The binder covered a largely helical face of a cytochrome b5 heme-binding domain-containing protein from Dothideomycetes, where aromatic and aliphatic side chains lay among acidic residues and histidines. Every structure here was computed, and every effect was judged from a model of the interface rather than measured.

Target sequence: MVVIKELSQSEVASHNQGKDLWVCIRGYVYDVSNFIEEHPGGEEVLRSFAGKDATEAFEDAAHSEEVTPIMKELIVGKISSLVRVSTF

The starting design was a 68-residue minibinder that met this face with two helices: MSEITREILRLLFFLIFPRAALKKRLAELVAAGEITEEERRRAEQEFERMAEEIWRRIERLLEERKRQ

The two are predicted to dock like this:
């Protein structure tokens, strides 16, 4: 059972230092920390998206929706801009 | 996380972020009059050739993952 946390924009933005890096794509928040060191030529570029919305960048680069399920392994939550329906 | 899944994500993030930064920087240089539109298109074309190669690697890995 997977529980999707709702995160505020400020919570996401706080993950932008050292080896702690989160990005937002299509309303979902991803922990990309383990990929910082694997992009030596793009490390500064990856950090420039820290805590920011990278949806347009993702959609410009991705040619197939088959990568979307793959990315779910990195999900830490979603942006809490949606109205929640309380359940009992 | 499987090794195939990790490699797919590694390649994908290598495409997404450097590509976006390059496009933004080139547009700024054209607007500032520091390069021409032709120079921008040539630089983007060079990057896109590499990006197509990386994307084909992602596609092969996606197919390989399906066999598991």
């Amino acid at each position: 059972m997977v529980v999707i946390k709702e995160l505020s924009q400020s919570e996401v933005a706080s993950h932008n230092q050292g080896k702690d890096l989160w990005v937002c794509i299509r309303g979902y928040v991803y922990d990309v920390s383990n990929f910082i060191e694997e992009h030596p030529g793009g490390e500064e570029v990856l950090r420039s998206f820290a805590g920011k919305d990278a949806t347009e960048a993702f959609e410009d680069a991705a040619h197939s929706e088959e990568v979307t399920p793959i990315m779910k392994e990195l999900i830490v939550g979603k942006i809490s801009s949606l109205v929640r329906v309380s359940t009992f | 996380m499987s090794e195939i899944t990790r490699e797919i994500l590694r390649l994908l993030f290598f495409l997404i972020f450097p590509r976006a930064a390059l496009k933004k920087r080139l547009a700024e240089l054209v607007a500032a009059g520091e390069i021409t539109e032709e120079e921008r298109r040539r630089a983007e074309q060079e990057f896109e050739r590499m990006a197509e190669e990386i994307w084909r690697r992602i596609e092969r890995l996606l197919e390989e993952r399906k066999r598991q």

Each trial altered the best design so far, called the parent, and its substitutions were carried forward only if the variant became the new parent.

In trial 1, L9E+L12F was predicted to weaken binding greatly. On the binder's first helix, Leu9 had nestled among target Phe35, Ile70, Met71 and Leu74, while Leu12 lay against target Val67 and Met71. The variant could not be placed reliably. Burying a carboxylate is costly, and a larger ring might have crowded its neighbours, but the two effects were not separated.

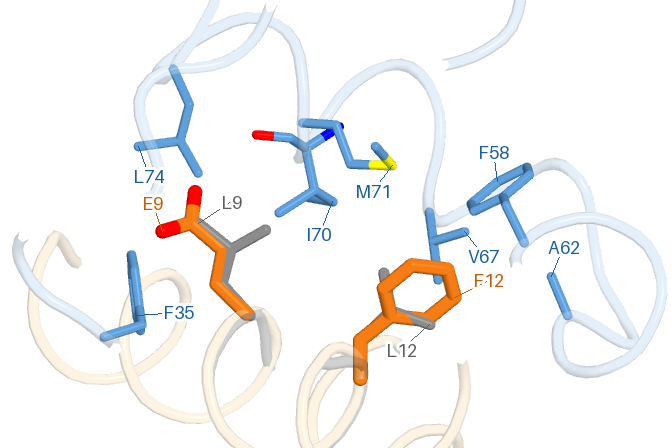
L9E+L12F laid onto the parent's pose near target Phe35, Val67 and Met71, with old side chains gray, new ones orange and target residues blue. Dashes in these pictures mark polar contacts in a single prediction; the text goes by what most predictions agree on, which may be fewer bonds.

Trial 2, F17L+A20E+L62F, was predicted to weaken binding. Binder Phe17 had rested on target Leu46 and Phe49, Ala20 on target Phe49 and Ala57, and Leu62, from the second helix, on target Glu66 and Ile70. No dependable arrangement emerged for the variant. Lost aromatic surface, a charge in alanine's small space or extra bulk at position 62 could each have contributed.

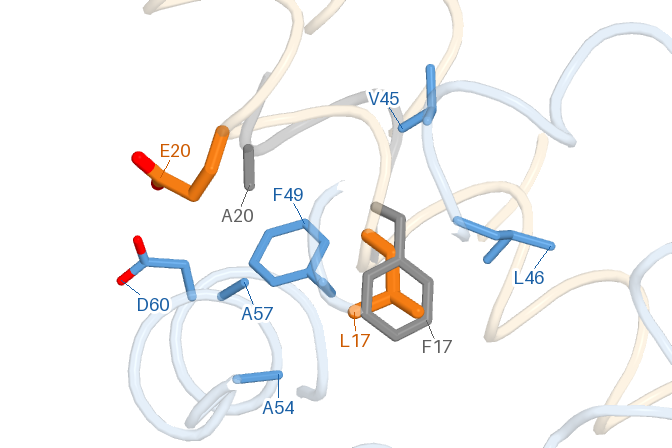
F17L+A20E beside target Leu46, Phe49 and Ala57.

Trial 3 introduced R6Y+P18N+E59D, which was predicted to strengthen binding and became the parent. Binder Arg6 had formed a salt bridge with target Glu38 and a hydrogen bond to the Asn34 backbone. Tyr6 instead hydrogen-bonded to Glu38 while staying against target Phe35, and binder Phe13 now reached target Ile25. Binder Asn18 made no lasting contact, and Asp59 lay near the like charge of target Glu66. Tyrosine, with a ring for packing and a hydroxyl for the acid, seemed the likeliest contributor, though it was not tested alone.

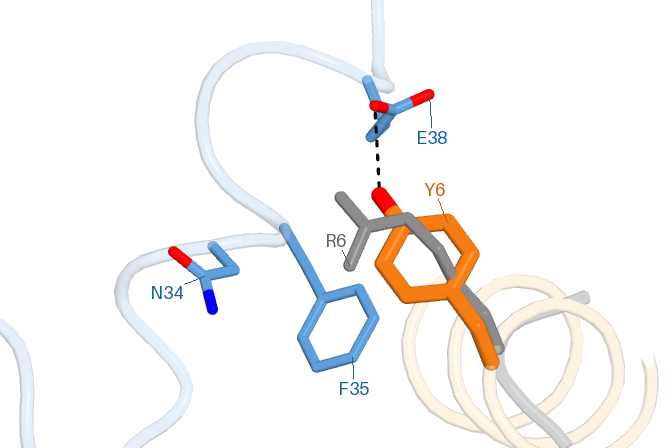
R6Y with target Asn34, Phe35 and Glu38.

R10D, in trial 4, left predicted binding about the same. Binder Arg10 had leaned on target Phe35 and Glu38. Asp10 kept Phe35 and hydrogen-bonded to target His39, but brought a negative charge near Glu38. The new bond may have offset both that repulsion and some packing lost by binder Met1, Phe13 and Trp55.

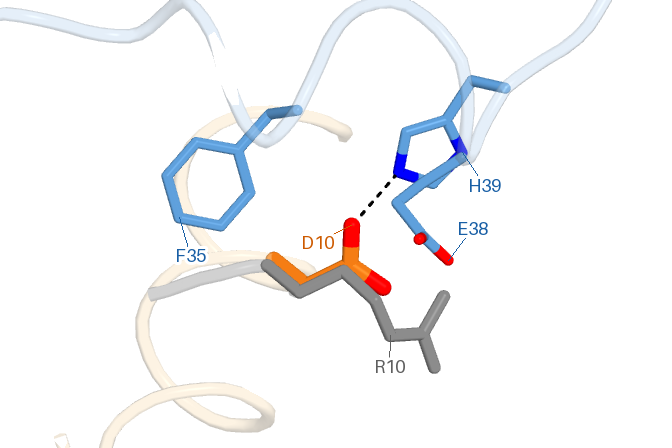
R10D with target Phe35, Glu38 and His39.

In trial 5, L62I was predicted to strengthen binding, and it was kept. Binder Ile62 touched target Glu66 and Ile70, just as leucine had. The only new feature, binder Glu63 approaching target Glu66, offered no obvious benefit. Branching closer to the backbone may have improved the fit, but the contacts did not explain the gain.

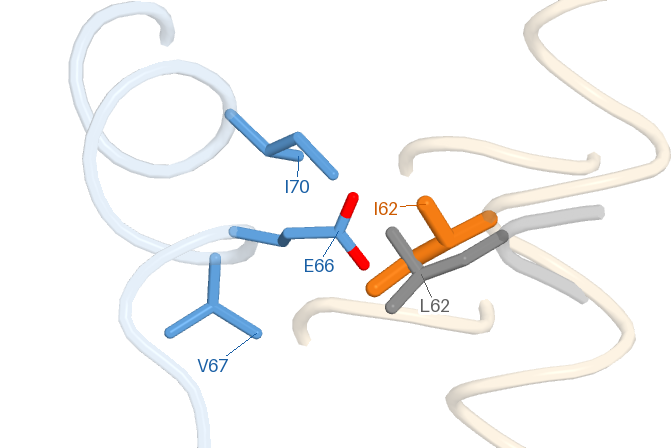
L62I beside target Glu66, Val67 and Ile70.

Y6M+A21G made little difference to predicted binding in trial 6. Binder Met6 still lay on target Phe35 but lost the hydrogen bond to Glu38, and Gly21 scarcely reached target Val45, which alanine had covered. This suggested that packing at position 6 mattered more than the hydroxyl.

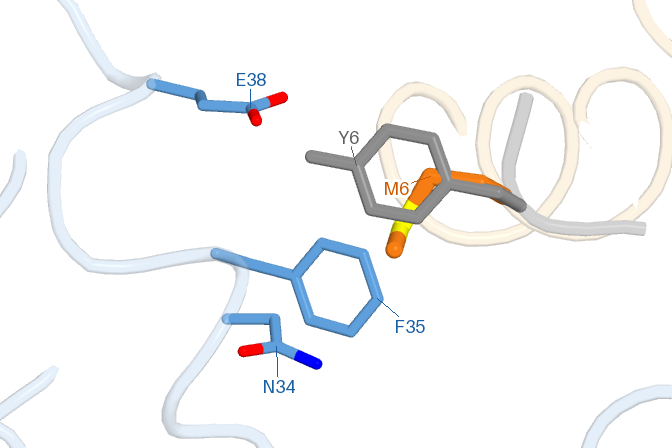
Y6M with target Asn34, Phe35 and Glu38.

Trial 7, Y6R+L22V+I62L, was predicted to weaken binding. Binder Arg6 only grazed target Phe35 and lacked tyrosine's hydrogen bond to target Glu38, which paired with binder Arg10 instead. Binder Leu62 kept target Glu66 but lost Ile70. Position 22 had no stable contact in either form, so the two reversions were the more plausible cause.

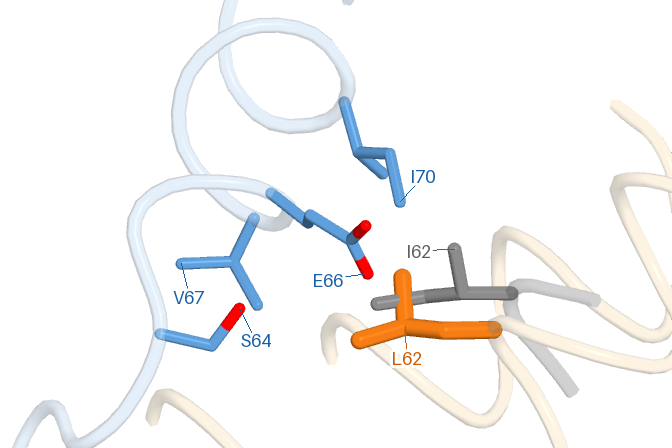
I62L beside target Glu66, Val67 and Ile70.

With Y6F+R19L+K23Y in trial 8, binding was predicted to weaken. Binder Arg19 and Lys23 had both formed salt bridges with target Asp60. Leu19 merely rested on target Asp60 and Ala61, and Tyr23 made no lasting contact. Binder Phe6 kept target Phe35 without bonding to Glu38, and binder Phe14 left target His39. Since trial 6 had tolerated losing the hydroxyl, removing both positive charges beside Asp60 was the likelier cost.

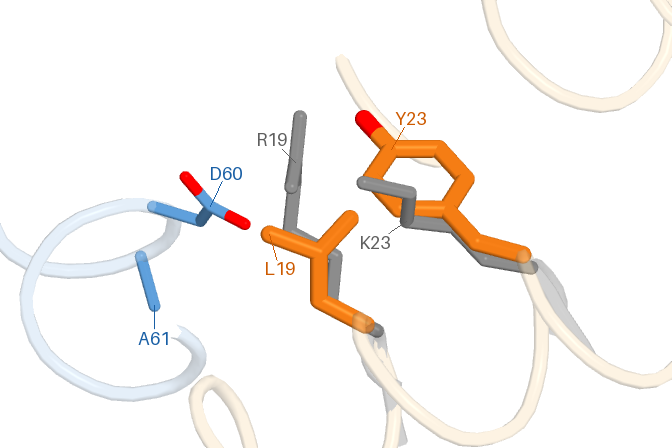
R19L+K23Y near target Asp60 and Ala61.

Trial 9 repeated R10D on the newer parent, and predicted binding again hardly moved. Binder Asp10 stayed on target Phe35 and gained a hydrogen bond to His39, perhaps cancelled by repulsion from Glu38 and by binder Phe13 leaving target Ile25.

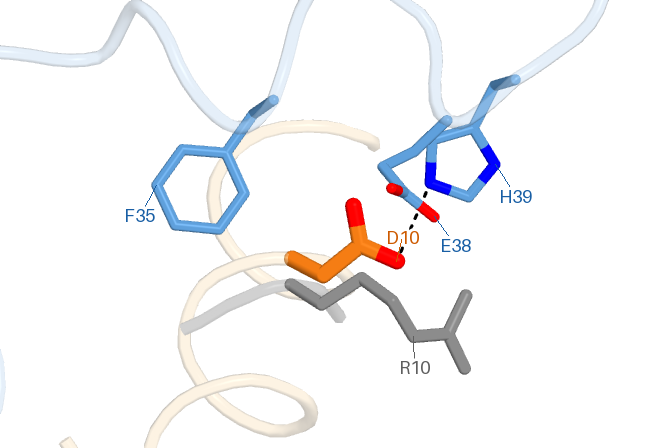
R10D beside target Phe35, Glu38 and His39.

In trial 10, R10E+F13M+R19Y was predicted to weaken binding. Binder Phe13 had spanned target Ile25, Val32, Phe35 and Leu74, whereas Met13 reached only Phe35. Binder Tyr19 touched target Asp60 without a salt bridge, and Glu10 made a backbone hydrogen bond with target His39 while lying near the like charge of Glu38. A slender chain probably filled the nonpolar patch less well than a ring, although the charge changes could also have mattered.

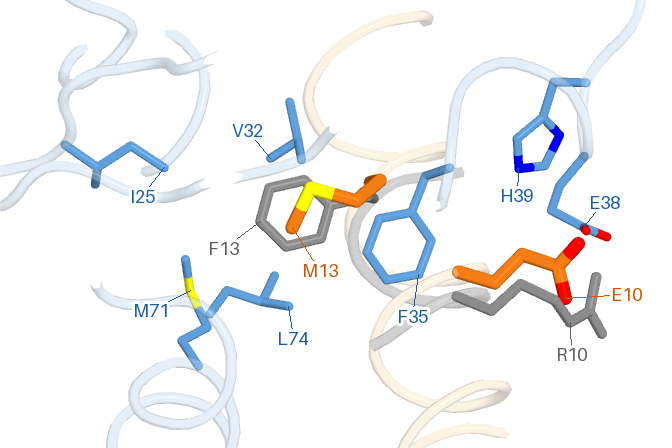
R10E+F13M with target Val32, Phe35, Glu38, His39 and Leu74.

L9A+R10Y+K66F, in trial 11, was also predicted to weaken binding. Binder Ala9 retained target Phe35 but gave up Ile70, Met71 and Leu74, and Tyr10 touched only Phe35. Binder Phe66 traded a salt bridge with target Glu66 for packing on Pro69 and Ile70, while binder Ile62 lost Ile70. A cavity left by leucine was one plausible cause.

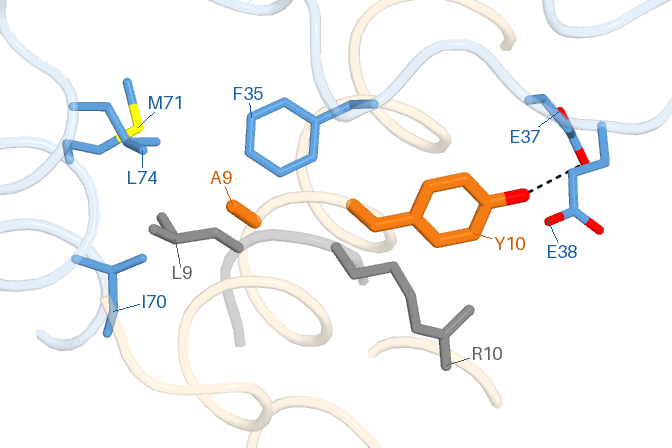
L9A+R10Y with target Phe35, Glu38, Ile70, Met71 and Leu74.

Trial 12, R10S+R19Q+K66R, left predicted binding essentially unchanged. Binder Ser10 stayed against target Phe35, Gln19 replaced the salt bridge to target Asp60 with a hydrogen bond to its backbone, and Arg66 did not maintain lysine's pairing with target Glu66. Those two salt bridges thus seemed dispensable here, perhaps because water competes for exposed charges.

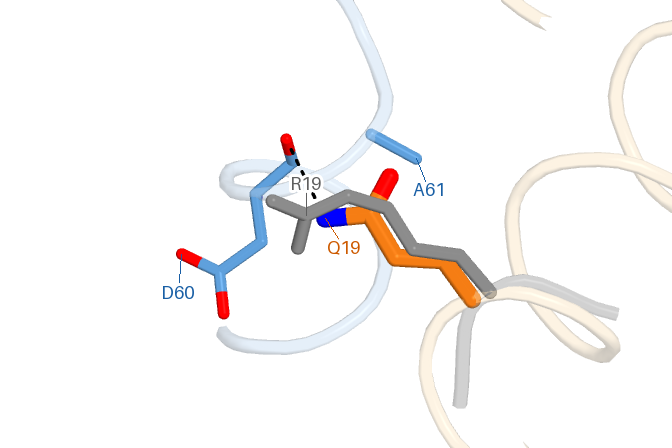
R19Q beside target Asp60 and Ala61.

In trial 13, R10D+I16V+R49E was predicted to strengthen binding and became the parent. Binder Val16 kept isoleucine's contacts with target Ala57, Phe58 and Ala61, and binder Leu12 now reached Phe58 too. Asp10 again bonded to target His39, while binder position 49 remained without a stable contact. Because R10D alone had twice been neutral, the smaller valine may have let the helix settle closer, but no variant isolated it.

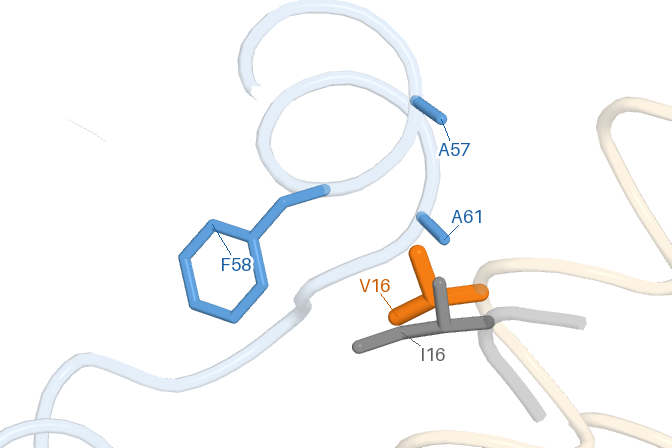
I16V with target Ala57, Phe58 and Ala61.

E63Q+R65G+K66P was predicted to weaken binding severely in trial 14, and no reliable complex emerged. Binder Arg65 had lain on target Ile70 and paired with Glu73, while Lys66 had paired with target Glu66. Glycine and proline removed those side chains and probably destabilized the helix, outweighing any relief from neutralizing binder Glu63 near Glu66.

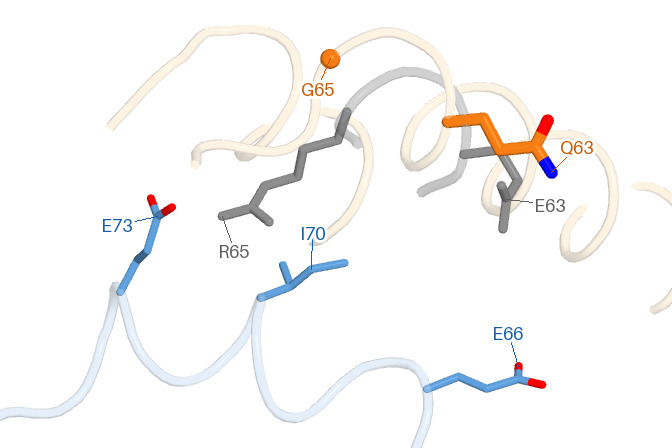
E63Q+R65G near target Glu66, Ile70 and Glu73.

Trial 15 brought T5R+R19I+W55T, with a large predicted weakening of binding. Binder Trp55 had covered target Ala62 and His63 and bonded to the Ala61 backbone; Thr55 offered only a hydrogen bond to the Ala62 backbone. Binder Ile19 lost target Asp60 and only brushed Ala61. Binder Arg5 settled on target Ile70 and paired with Glu73, both of which threonine had merely grazed, but binder Arg65 lost its own bridge to Glu73. That exchange apparently could not repay the losses at positions 19 and 55.

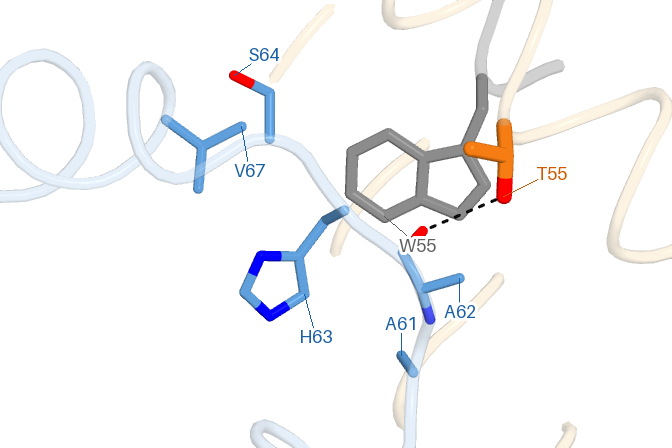
W55T with target Ala61, Ala62 and His63.

In trial 16, L9R+L12F+R65V was predicted to weaken binding sharply, leaving the binder's placement uncertain. Binder Leu9 and Leu12 had together covered target Phe35, Phe58, Val67, Ile70, Met71 and Leu74, and Arg65 had paired with target Glu73. A buried charge at position 9 was again suspect, but this trial shared L12F with trial 1, so crowding remained possible too.

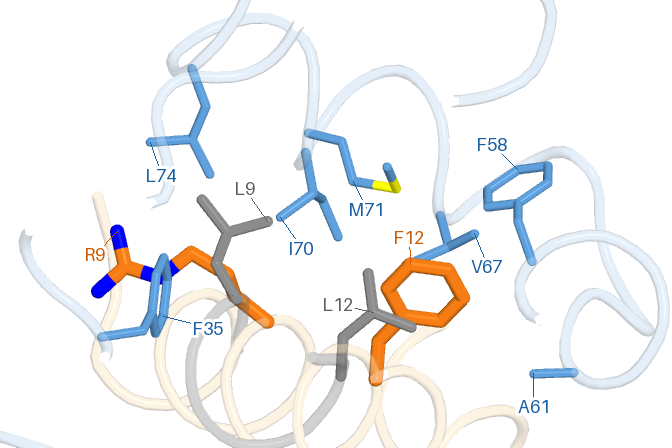
L9R+L12F among target Phe35, Phe58, Val67, Met71 and Leu74.

I8E alone, in trial 17, was predicted to weaken binding greatly. Binder Ile8 had touched only target Ile70, yet the variant could not be positioned with confidence. Glutamate probably suited neither that nonpolar neighbour nor the acidic surface around it.

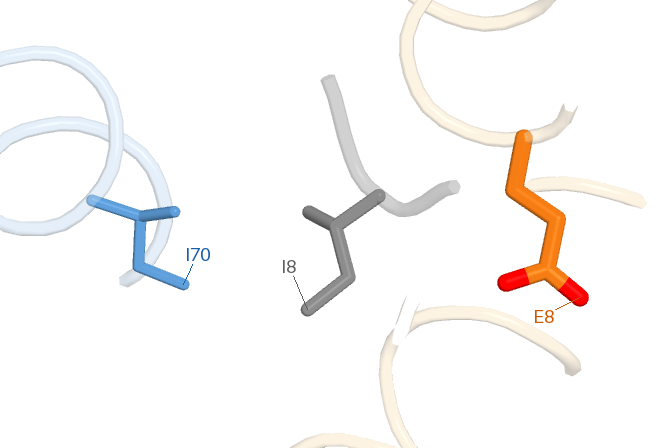
I8E laid onto the parent's pose beside target Ile70.

Trial 18, K23Y+E48D, was predicted to strengthen binding and was kept. Neither position held a lasting target contact before or after, since binder Lys23 no longer paired with target Asp60 in this parent. Binder Glu52 gained a hydrogen bond to target His63, suggesting an indirect adjustment, but direct contacts did not explain the result.

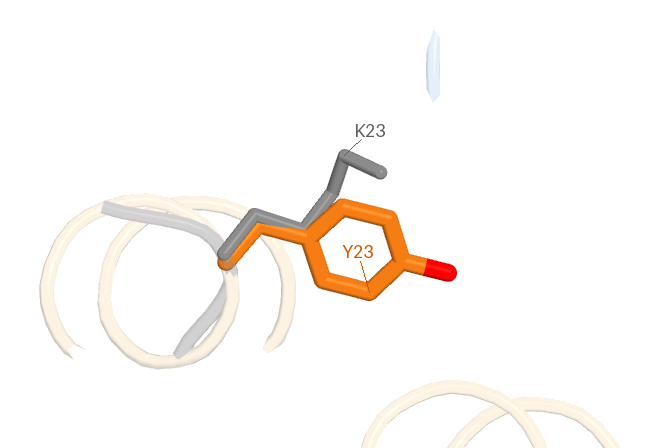
K23Y, with no target residue near enough to be drawn.

This last variant was the best overall and was predicted to bind far more strongly than the starting design. It carried R6Y+R10D+I16V+P18N+K23Y+E48D+R49E+E59D+L62I.

Final sequence: MSEITYEILDLLFFLVFNRAALYKRLAELVAAGEITEEERRRAEQEFDEMAEEIWRRIDRLIEERKRQ

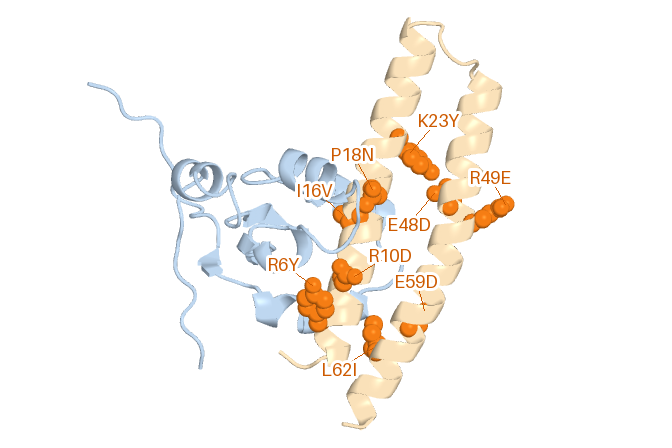
The final complex, with the target pale blue, the binder pale orange and side chains that differ from the start as orange spheres.

The predictions favored a binder with an unbroken nonpolar face on its first helix: aliphatic Ile8, Leu9 and Leu12 against the target's Val67 to Leu74 stretch, aromatic Phe13 by target Phe35, and Phe17 by target Leu46 and Phe49. Compact Val16 and Ala20 fitted alongside, and position 6 suited tyrosine or methionine lying on target Phe35. On the second helix, the preferred designs had bulky Trp55 over target Ala62 and His63, branched Ile62 on target Ile70, and Arg65 reaching target Glu73.

The polar rim was more forgiving. Binder position 10 accepted arginine, aspartate or serine, and position 19 fared best with a side chain able to bond to target Asp60, such as arginine or glutamine. The clearest thing to avoid was an acid at position 8. With less certainty, because the substitutions came in groups, the predictions also disfavored charges at positions 9 and 20, smaller side chains at 9, 13, 17 and 55, a ring at 12, and glycine or proline near the end of the second helix.